Client: My target is a bacterial MoxR family ATPase: MVMATQNPIEQEGTYPLPEAQVDRFLLKTIINYPKKEEEKLIVRRNLLKEYPTPNKVMTTEAIQKAREIVKEVYLDEKIEKYLVDIVFATRYPAENELEQFKDMIAFGASPRASISLALAAKSYAFIKRRGYVIPEDIRAVAHSVLRHRIGLTYEAEANGITADDVISEILNTVDVP

The starting design is a 63-residue minibinder: LNYLELVIAELLYKLMDVDLDDPEAVQEAGDEAVEDAEDVPKPGVRVYVDEDGTIYINEEIHQ

In silico complex, binder last:
Amino acid sequence: MVMATQNPIEQEGTYPLPEAQVDRFLLKTIINYPKKEEEKLIVRRNLLKEYPTPNKVMTTEAIQKAREIVKEVYLDEKIEKYLVDIVFATRYPAENELEQFKDMIAFGASPRASISLALAAKSYAFIKRRGYVIPEDIRAVAHSVLRHRIGLTYEAEANGITADDVISEILNTVDVP
Amino acid sequence: LNYLELVIAELLYKLMDVDLDDPEAVQEAGDEAVEDAEDVPKPGVRVYVDEDGTIYINEEIHQ
């Protein structure tokens, strides 16, 4: 099955989600603290396993709702092009004004990385209480998504160049819409 | 950049295709989310799922 969704027009998925609706779900889900009696139980369990005190609580039901809302976060065509351009720069650095890395990248990120970057950016936008992706969302998740999806050459390692160094330069070079 | 927000976003993204009734799969997604975010080291963040399906995120391990 193609990862691309059905025609969005039939789903009405081309408009931004109302910020108040996203905010309502996110605030309840992420910042709910347990009641005192629940906290006593949590402390007892964690003392046996030596976990630190939890700061946030998310229920399975809240996550199920959040997953459906994240799918509806708006990704404009210009923003989609931006994230694709970032992934392509990992494969073709010389063609993207990154000639200094042409011998530093052994392999670039695959097309699945573009899908992962889009989903991660939508999730980040949702956490930031927005119904649409902005370039800052992509930049926020680019390192965590791409760091493990590009391979560096021995020359890169000998020069102390990391995947994050490459990703930073890509983000500084690719045009921001 | 808020590191906790990044971990939560990574967790949500990794849970998109996970069976939420499988606590081991949810725990693994949590571990992966922390691992993927850890280039900005806050090594004390851990995702824990209890038997009721409630997710906890702990962030102060190295004090």

Where does it sit?

Consultant: Its first helix lies against target helices carrying I63, R67, S123, Y124 and S144, while its second strand pairs with the target strand around M58. All structures and binding effects here are computed, not measured.

Client: Do the binder substitutions E24D and T54I reduce predicted binding?

Consultant: No, they increase it, and both carry forward. Position 24, in the second helix, has no steady contact either way. In the second strand, T54 grazes target V57 and M58, and I54 only M58. Binder Y48 gains target P52, and binder D50 and Y56 reach target R45. That may help, but neither substitution can be credited alone.

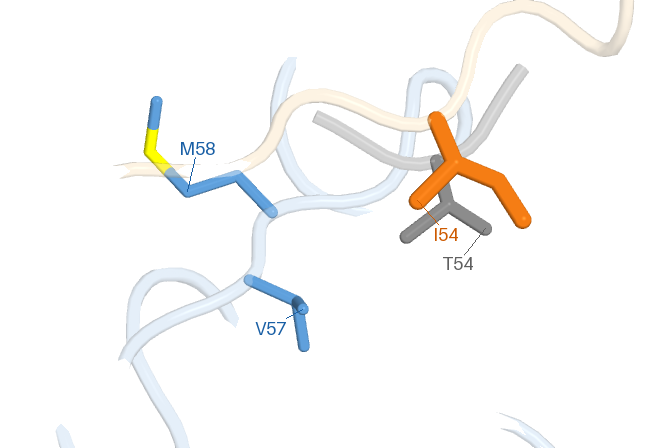
T54I beside target V57 and M58, with the old side chain gray, the new one orange and target residues blue. Throughout, dashed lines are the polar contacts of just the one model drawn; some don't hold up in repeat predictions, and the text doesn't count them.

Client: Does a variant adding L20D and Y48L hold the target more tightly?

Consultant: Seemingly not; its predicted grip loosens greatly, with no reliable pose. Binder L20, in a loop, nestles against target T60, I63, Q64 and R67, and Y48, in the first strand, rests on target P52. Putting a charge where leucine packs is plausibly costly, though losing the ring may matter too.

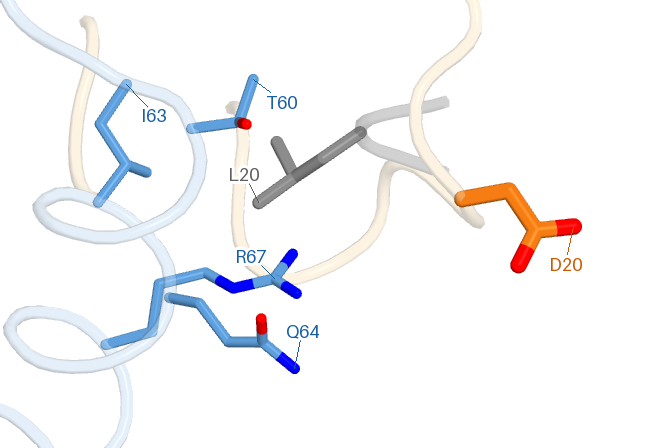
L20D, laid onto the earlier pose, near target T60, I63, Q64 and R67.

Client: Tell me if L1F, E5K, I8T and L15I compromise binding.

Consultant: Yes, predicted binding suffers severely, and the placement becomes uncertain. Binder L1 contacts target Y124 and A140. Along the first helix, E5 forms a salt bridge with target K128, I8 meets target I31 and I127, and L15 meets target I63. Charge reversal and lost nonpolar surface are both suspects.

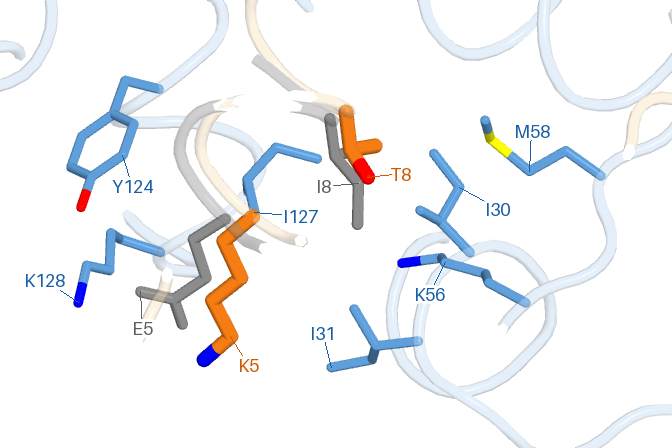
E5K and I8T with target residues including I31, I127 and K128.

Client: If the best design so far acquires E10Y and M16Q, which direction would binding move?

Consultant: Downward, the prediction says, without a dependable pose. In the first helix, E10 hydrogen-bonds to target S144 and M16 lies against target R67 and V70. Tyrosine may be too bulky, or glutamine too polar beside valine.

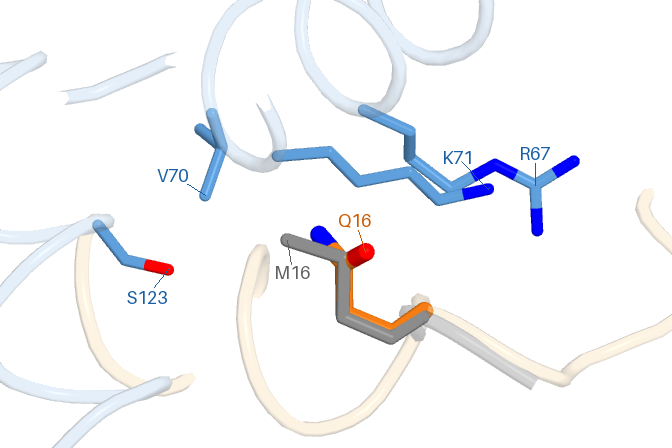
M16Q near target R67, V70, K71 and S123.

Client: Do E5L and I55L reduce binding?

Consultant: Yes, sharply in the prediction, which finds no convincing pose. Leucine cannot keep E5's salt bridge to target K128. Binder I55 pairs backbones with target M58 and contacts target I63, and leucine, lacking isoleucine's beta branch, may suit that strand less.

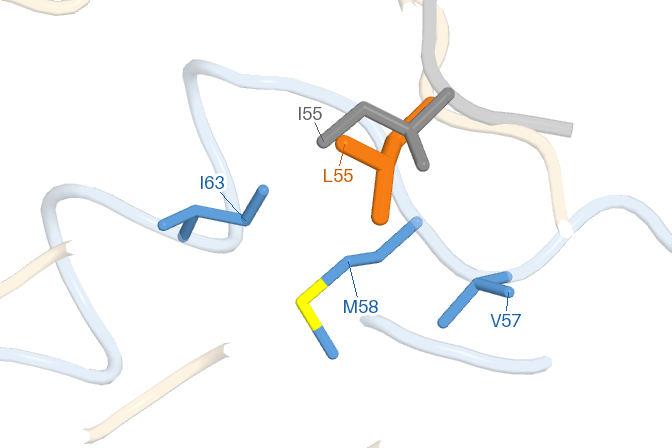
I55L beside target V57, M58 and I63.

Client: Does the E10M and A37I variant hold on more tightly?

Consultant: Seemingly yes; predicted binding improves, so both stay. M10 trades the hydrogen bond to target S144 for packing across V141, S144 and V145, which suggests that patch welcomes a flexible nonpolar chain. I37, in the second helix, brushes target S144, where alanine had no steady contact. Binder L12 also gains target A66, V70 and S123 while losing I127. The credit cannot be divided.

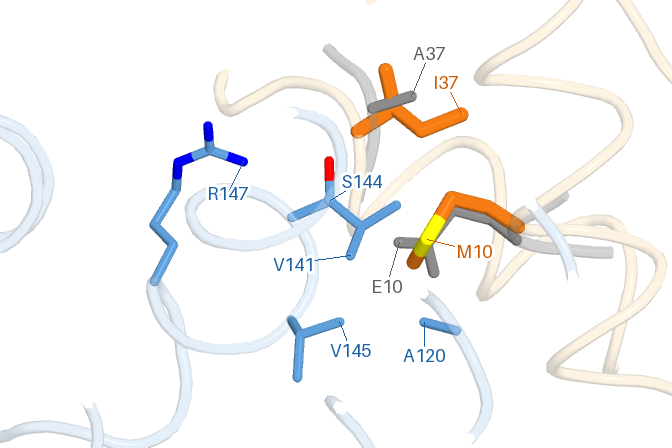
E10M and A37I with target residues including V141, S144 and V145.

Client: Tell me if E5R and I55R compromise binding.

Consultant: Yes, predicted binding is compromised, and the pose shifts. R5 puts positive charge beside target K128, replacing attraction with likely repulsion. R55 loses the backbone pairing with target M58 and lies against target P54 and K56 instead.

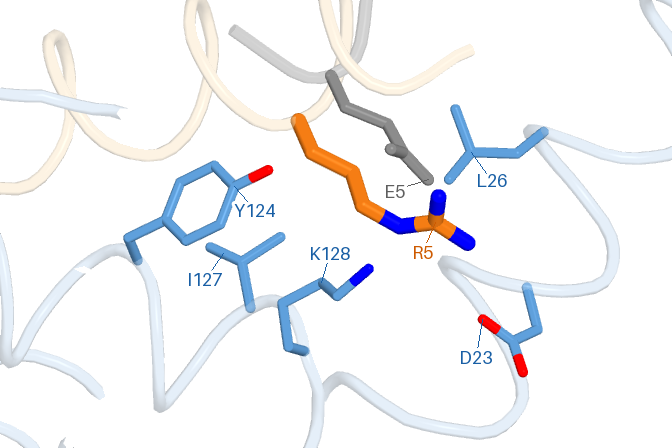
E5R with target residues including Y124, I127 and K128.

Client: Suppose the best design so far acquires L11A and Y13N. Where would binding go?

Consultant: Far downward, by prediction. Both shrink side chains on the first helix. A11 loses leucine's contact with target M58. Y13 covers target S116, L119 and A120 and hydrogen-bonds to S116, whereas N13 keeps only A120. The lost packing probably explains the fall.

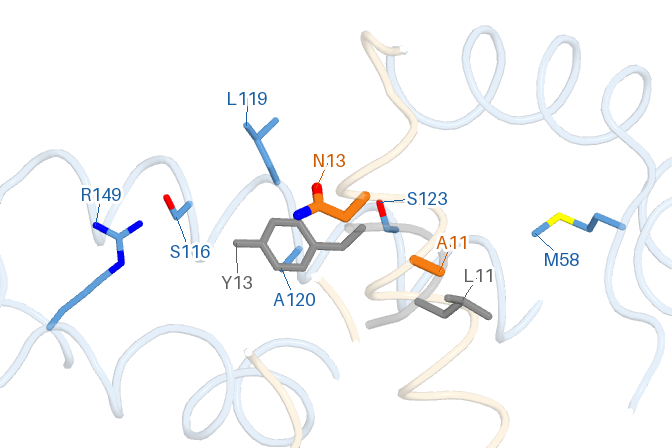
Y13N and L11A with target residues including M58, S116, L119 and A120.

Client: Does K42G reduce binding?

Consultant: No, it increases predicted binding and is kept. Neither residue at this loop position touches the target steadily. Binder L6 gains target Y124 while binder L11 loses packing with target M58. Glycine might ease the loop's shape, but the contacts don't explain the gain.

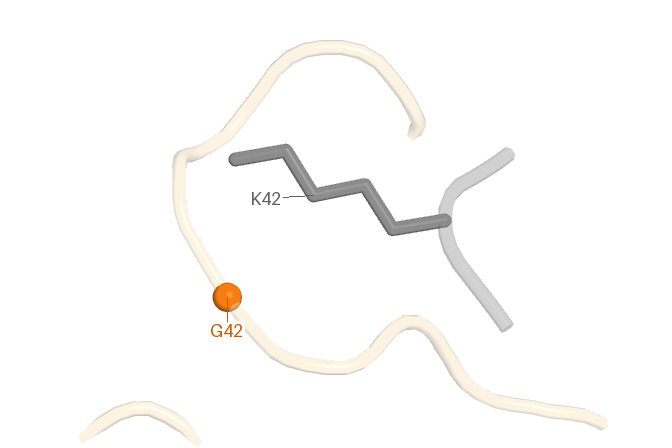
K42G, with the old binder laid onto the new pose and no target residue close enough to draw.

Client: Does a variant with I8L, D17S, G53N and E59R hold on more tightly?

Consultant: Seemingly not; its modelled grip loosens. L8 keeps isoleucine's partners, target I31, M58 and I127, and the other positions only skim the target before and after. Binder I54 and I55 lose target V57 and I63, respectively, but no culprit stands out.

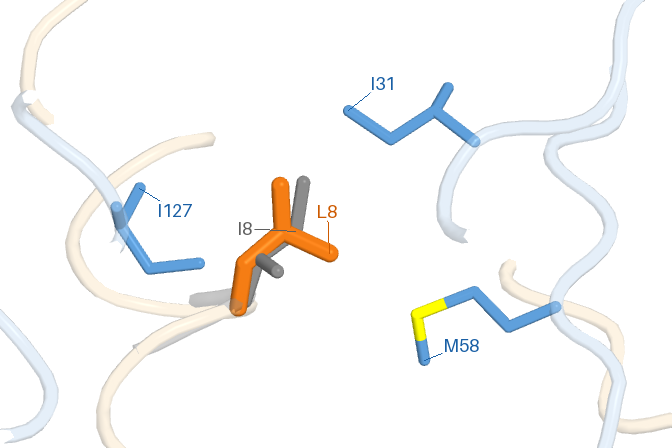
I8L against target I31, M58 and I127.

Client: Tell me if L11V and M16F compromise binding.

Consultant: Yes, in the prediction they do. Position 11 still grazes target M58, and F16 keeps methionine's contacts with target R67, V70, K71 and L119. Binder L12 loses target V70, however, so the rigid ring may displace its neighbor.

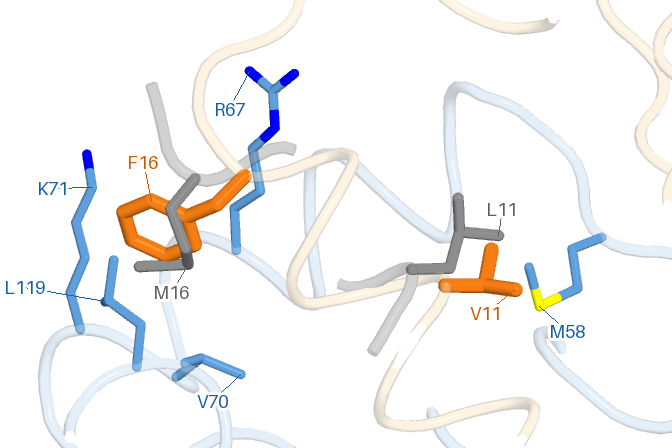
M16F and L11V near target M58, R67, V70, K71 and L119.

Client: With Y13F and D52Q added, which way would binding move?

Consultant: Probably nowhere; the prediction stays about flat, and neither is adopted here. F13 loses the hydrogen bond to target S116 but still covers S116, L119 and A120, suggesting the ring matters more than the hydroxyl. Position 52, in a loop, has no steady contact either way.

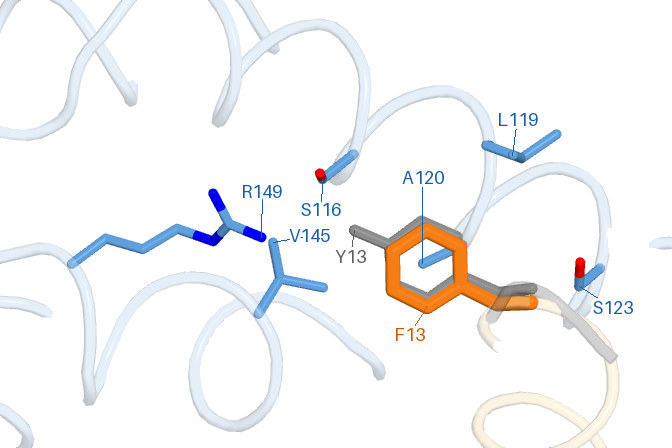
Y13F with target residues including S116, L119 and A120.

Client: Do L20R and I55L reduce binding?

Consultant: Yes, predicted binding drops steeply. Of leucine's partners, R20 packs only against target Q64, and it brings like charge near target R67. L55 retains the backbone pairing with target M58 but loses side-chain packing with M58 and I63. Both spots seem to need closely fitting nonpolar groups.

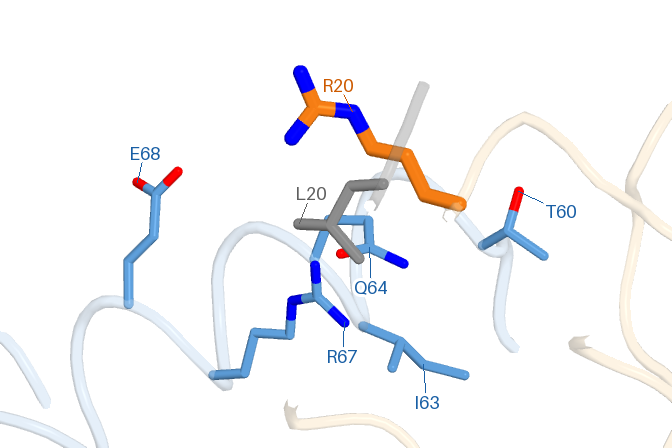
L20R near target T60, I63, Q64, R67 and E68.

Client: Does the M16W, I37E, V40D and G53Q variant hold on more tightly?

Consultant: Seemingly not; its predicted grip is much looser. E37 gains a hydrogen bond to target S144 and a salt bridge to R147, Q53 pairs backbones with target T60, and D40 loses valine's faint contacts. W16 keeps methionine's partners, but binder L12 loses target A66 and V70. Crowding by tryptophan may outweigh the new bonds, though that is not isolated.

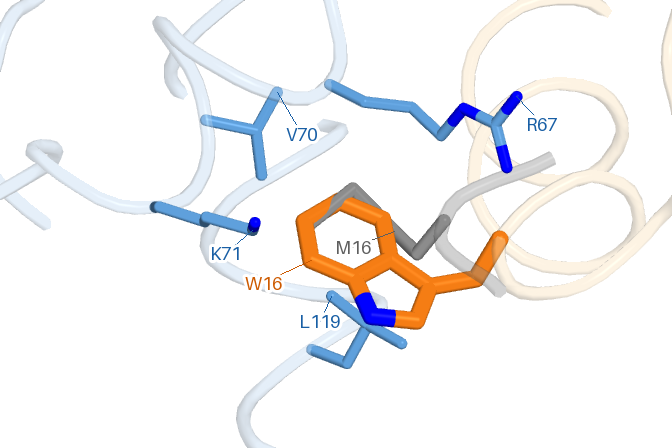
M16W beside target R67, V70, K71 and L119.

Client: Tell me if A9T and L20W compromise binding.

Consultant: Yes, badly, according to the prediction, and the pose moves. T9, in the first helix, adds target S123 to alanine's contact with Y124. W20 keeps target T60, I63 and Q64 but loses R67, as does binder L15's backbone hydrogen bond. Either larger side chain could be levering the binder out of place.

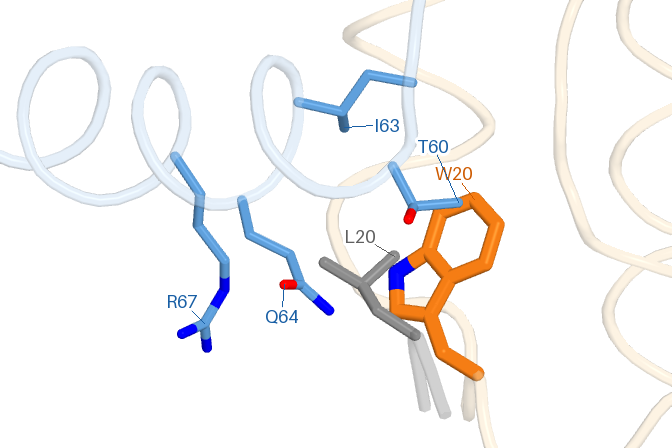
L20W against target T60, I63, Q64 and R67.

Client: If the best design so far acquires I37L and N58F, where would binding go?

Consultant: Probably nowhere; predicted binding is about level, so neither is kept. L37 brushes target S144 and R147 just as isoleucine does. In the second strand, F58 gives up asparagine's hydrogen bond to the target P52 backbone and its packing against P54, only skimming N46 and N55. That bond appears dispensable.

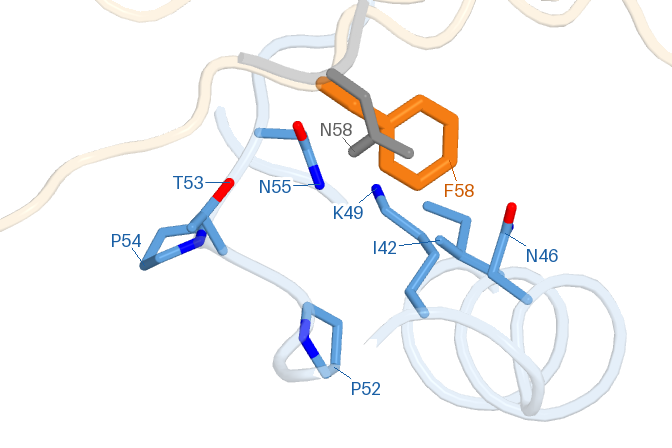
N58F with target residues including N46, P52, P54 and N55.

Client: Do M10Y and D36L reduce binding?

Consultant: Yes, they reduce computed binding. Y10 hydrogen-bonds to target S144 and keeps V141 but loses V145. In the second helix, L36 swaps a backbone hydrogen bond to target R147 for one to S144. Poorer coverage of the valines or less negative charge near R147 could be responsible.

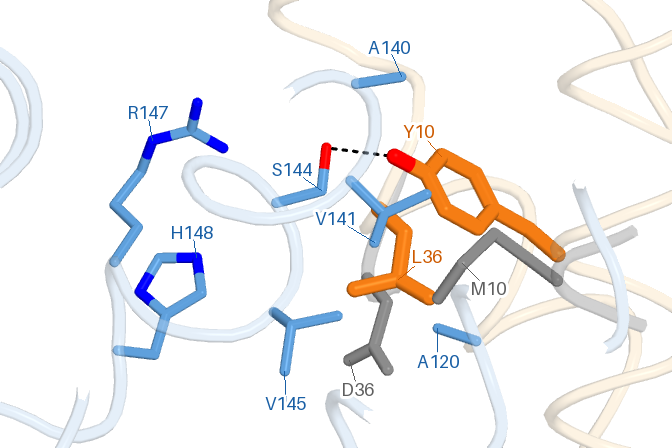
M10Y and D36L with target residues including V141, S144, V145 and R147.

Client: Does a variant with E5D, Y13F, D52Q and N58I hold on more tightly?

Consultant: Seemingly yes; predicted binding rises, and all four are kept. D5 preserves the salt bridge to target K128, F13 keeps the ring's packing without the hydrogen bond, and Q52 just reaches target L41. I58 replaces a hydrogen bond with nonpolar contact across target P52 and P54. Since Y13F and D52Q together were neutral, E5D or N58I may supply the gain.

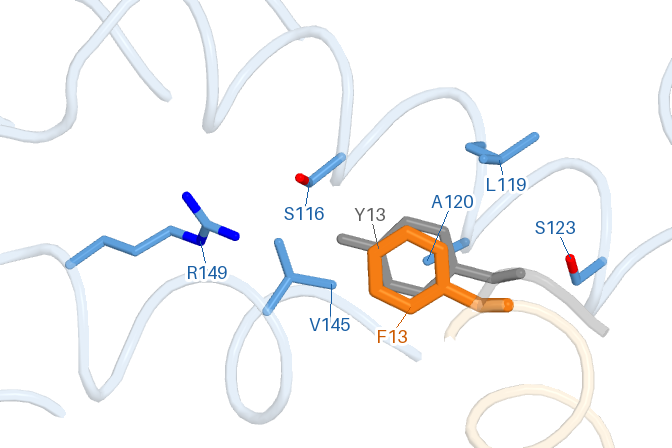
Y13F among target residues including S116, L119, A120 and S123.

Client: Which design is best overall?

Consultant: That last variant, which has a confidently modelled interface and is predicted to bind far better than the start: LNYLDLVIAMLLFKLMDVDLDDPDAVQEAGDEAVEDIEDVPGPGVRVYVDEQGIIYIIEEIHQ

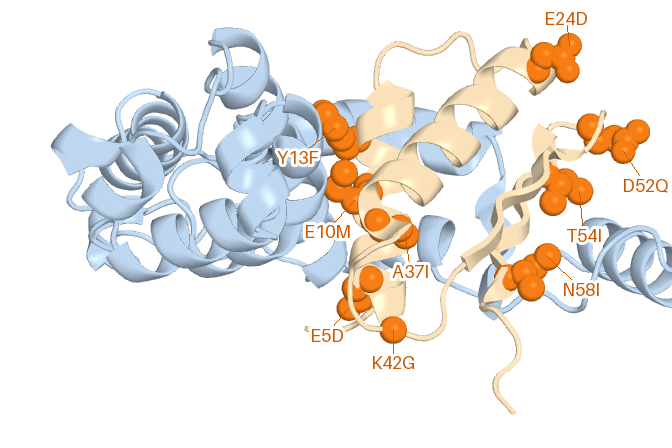
The whole final complex, target pale blue and binder pale orange, with side chains that differ from the start as orange spheres.

Client: What does this target want from a binder?

Consultant: The predictions favor a largely nonpolar first helix: I8 against target M58 and I127, small A9 against Y124, M10 across V141 and V145, L12 against A66 and V70, an aromatic ring at 13 over L119 and A120, and flexible M16 beside R67 and V70. They also favor an acid at binder position 5 facing target K128, leucine at 20 against target I63, isoleucine at 55 pairing with target M58, and seemingly isoleucine at 58 against the target's prolines.

Most of these preferences are inferred from combined substitutions. They argue against positive charge at 5 or 55, charge or extra bulk at 20, rings at 10 or 16, a small polar residue at 13, and gaining polar bonds at the expense of the helix's packing.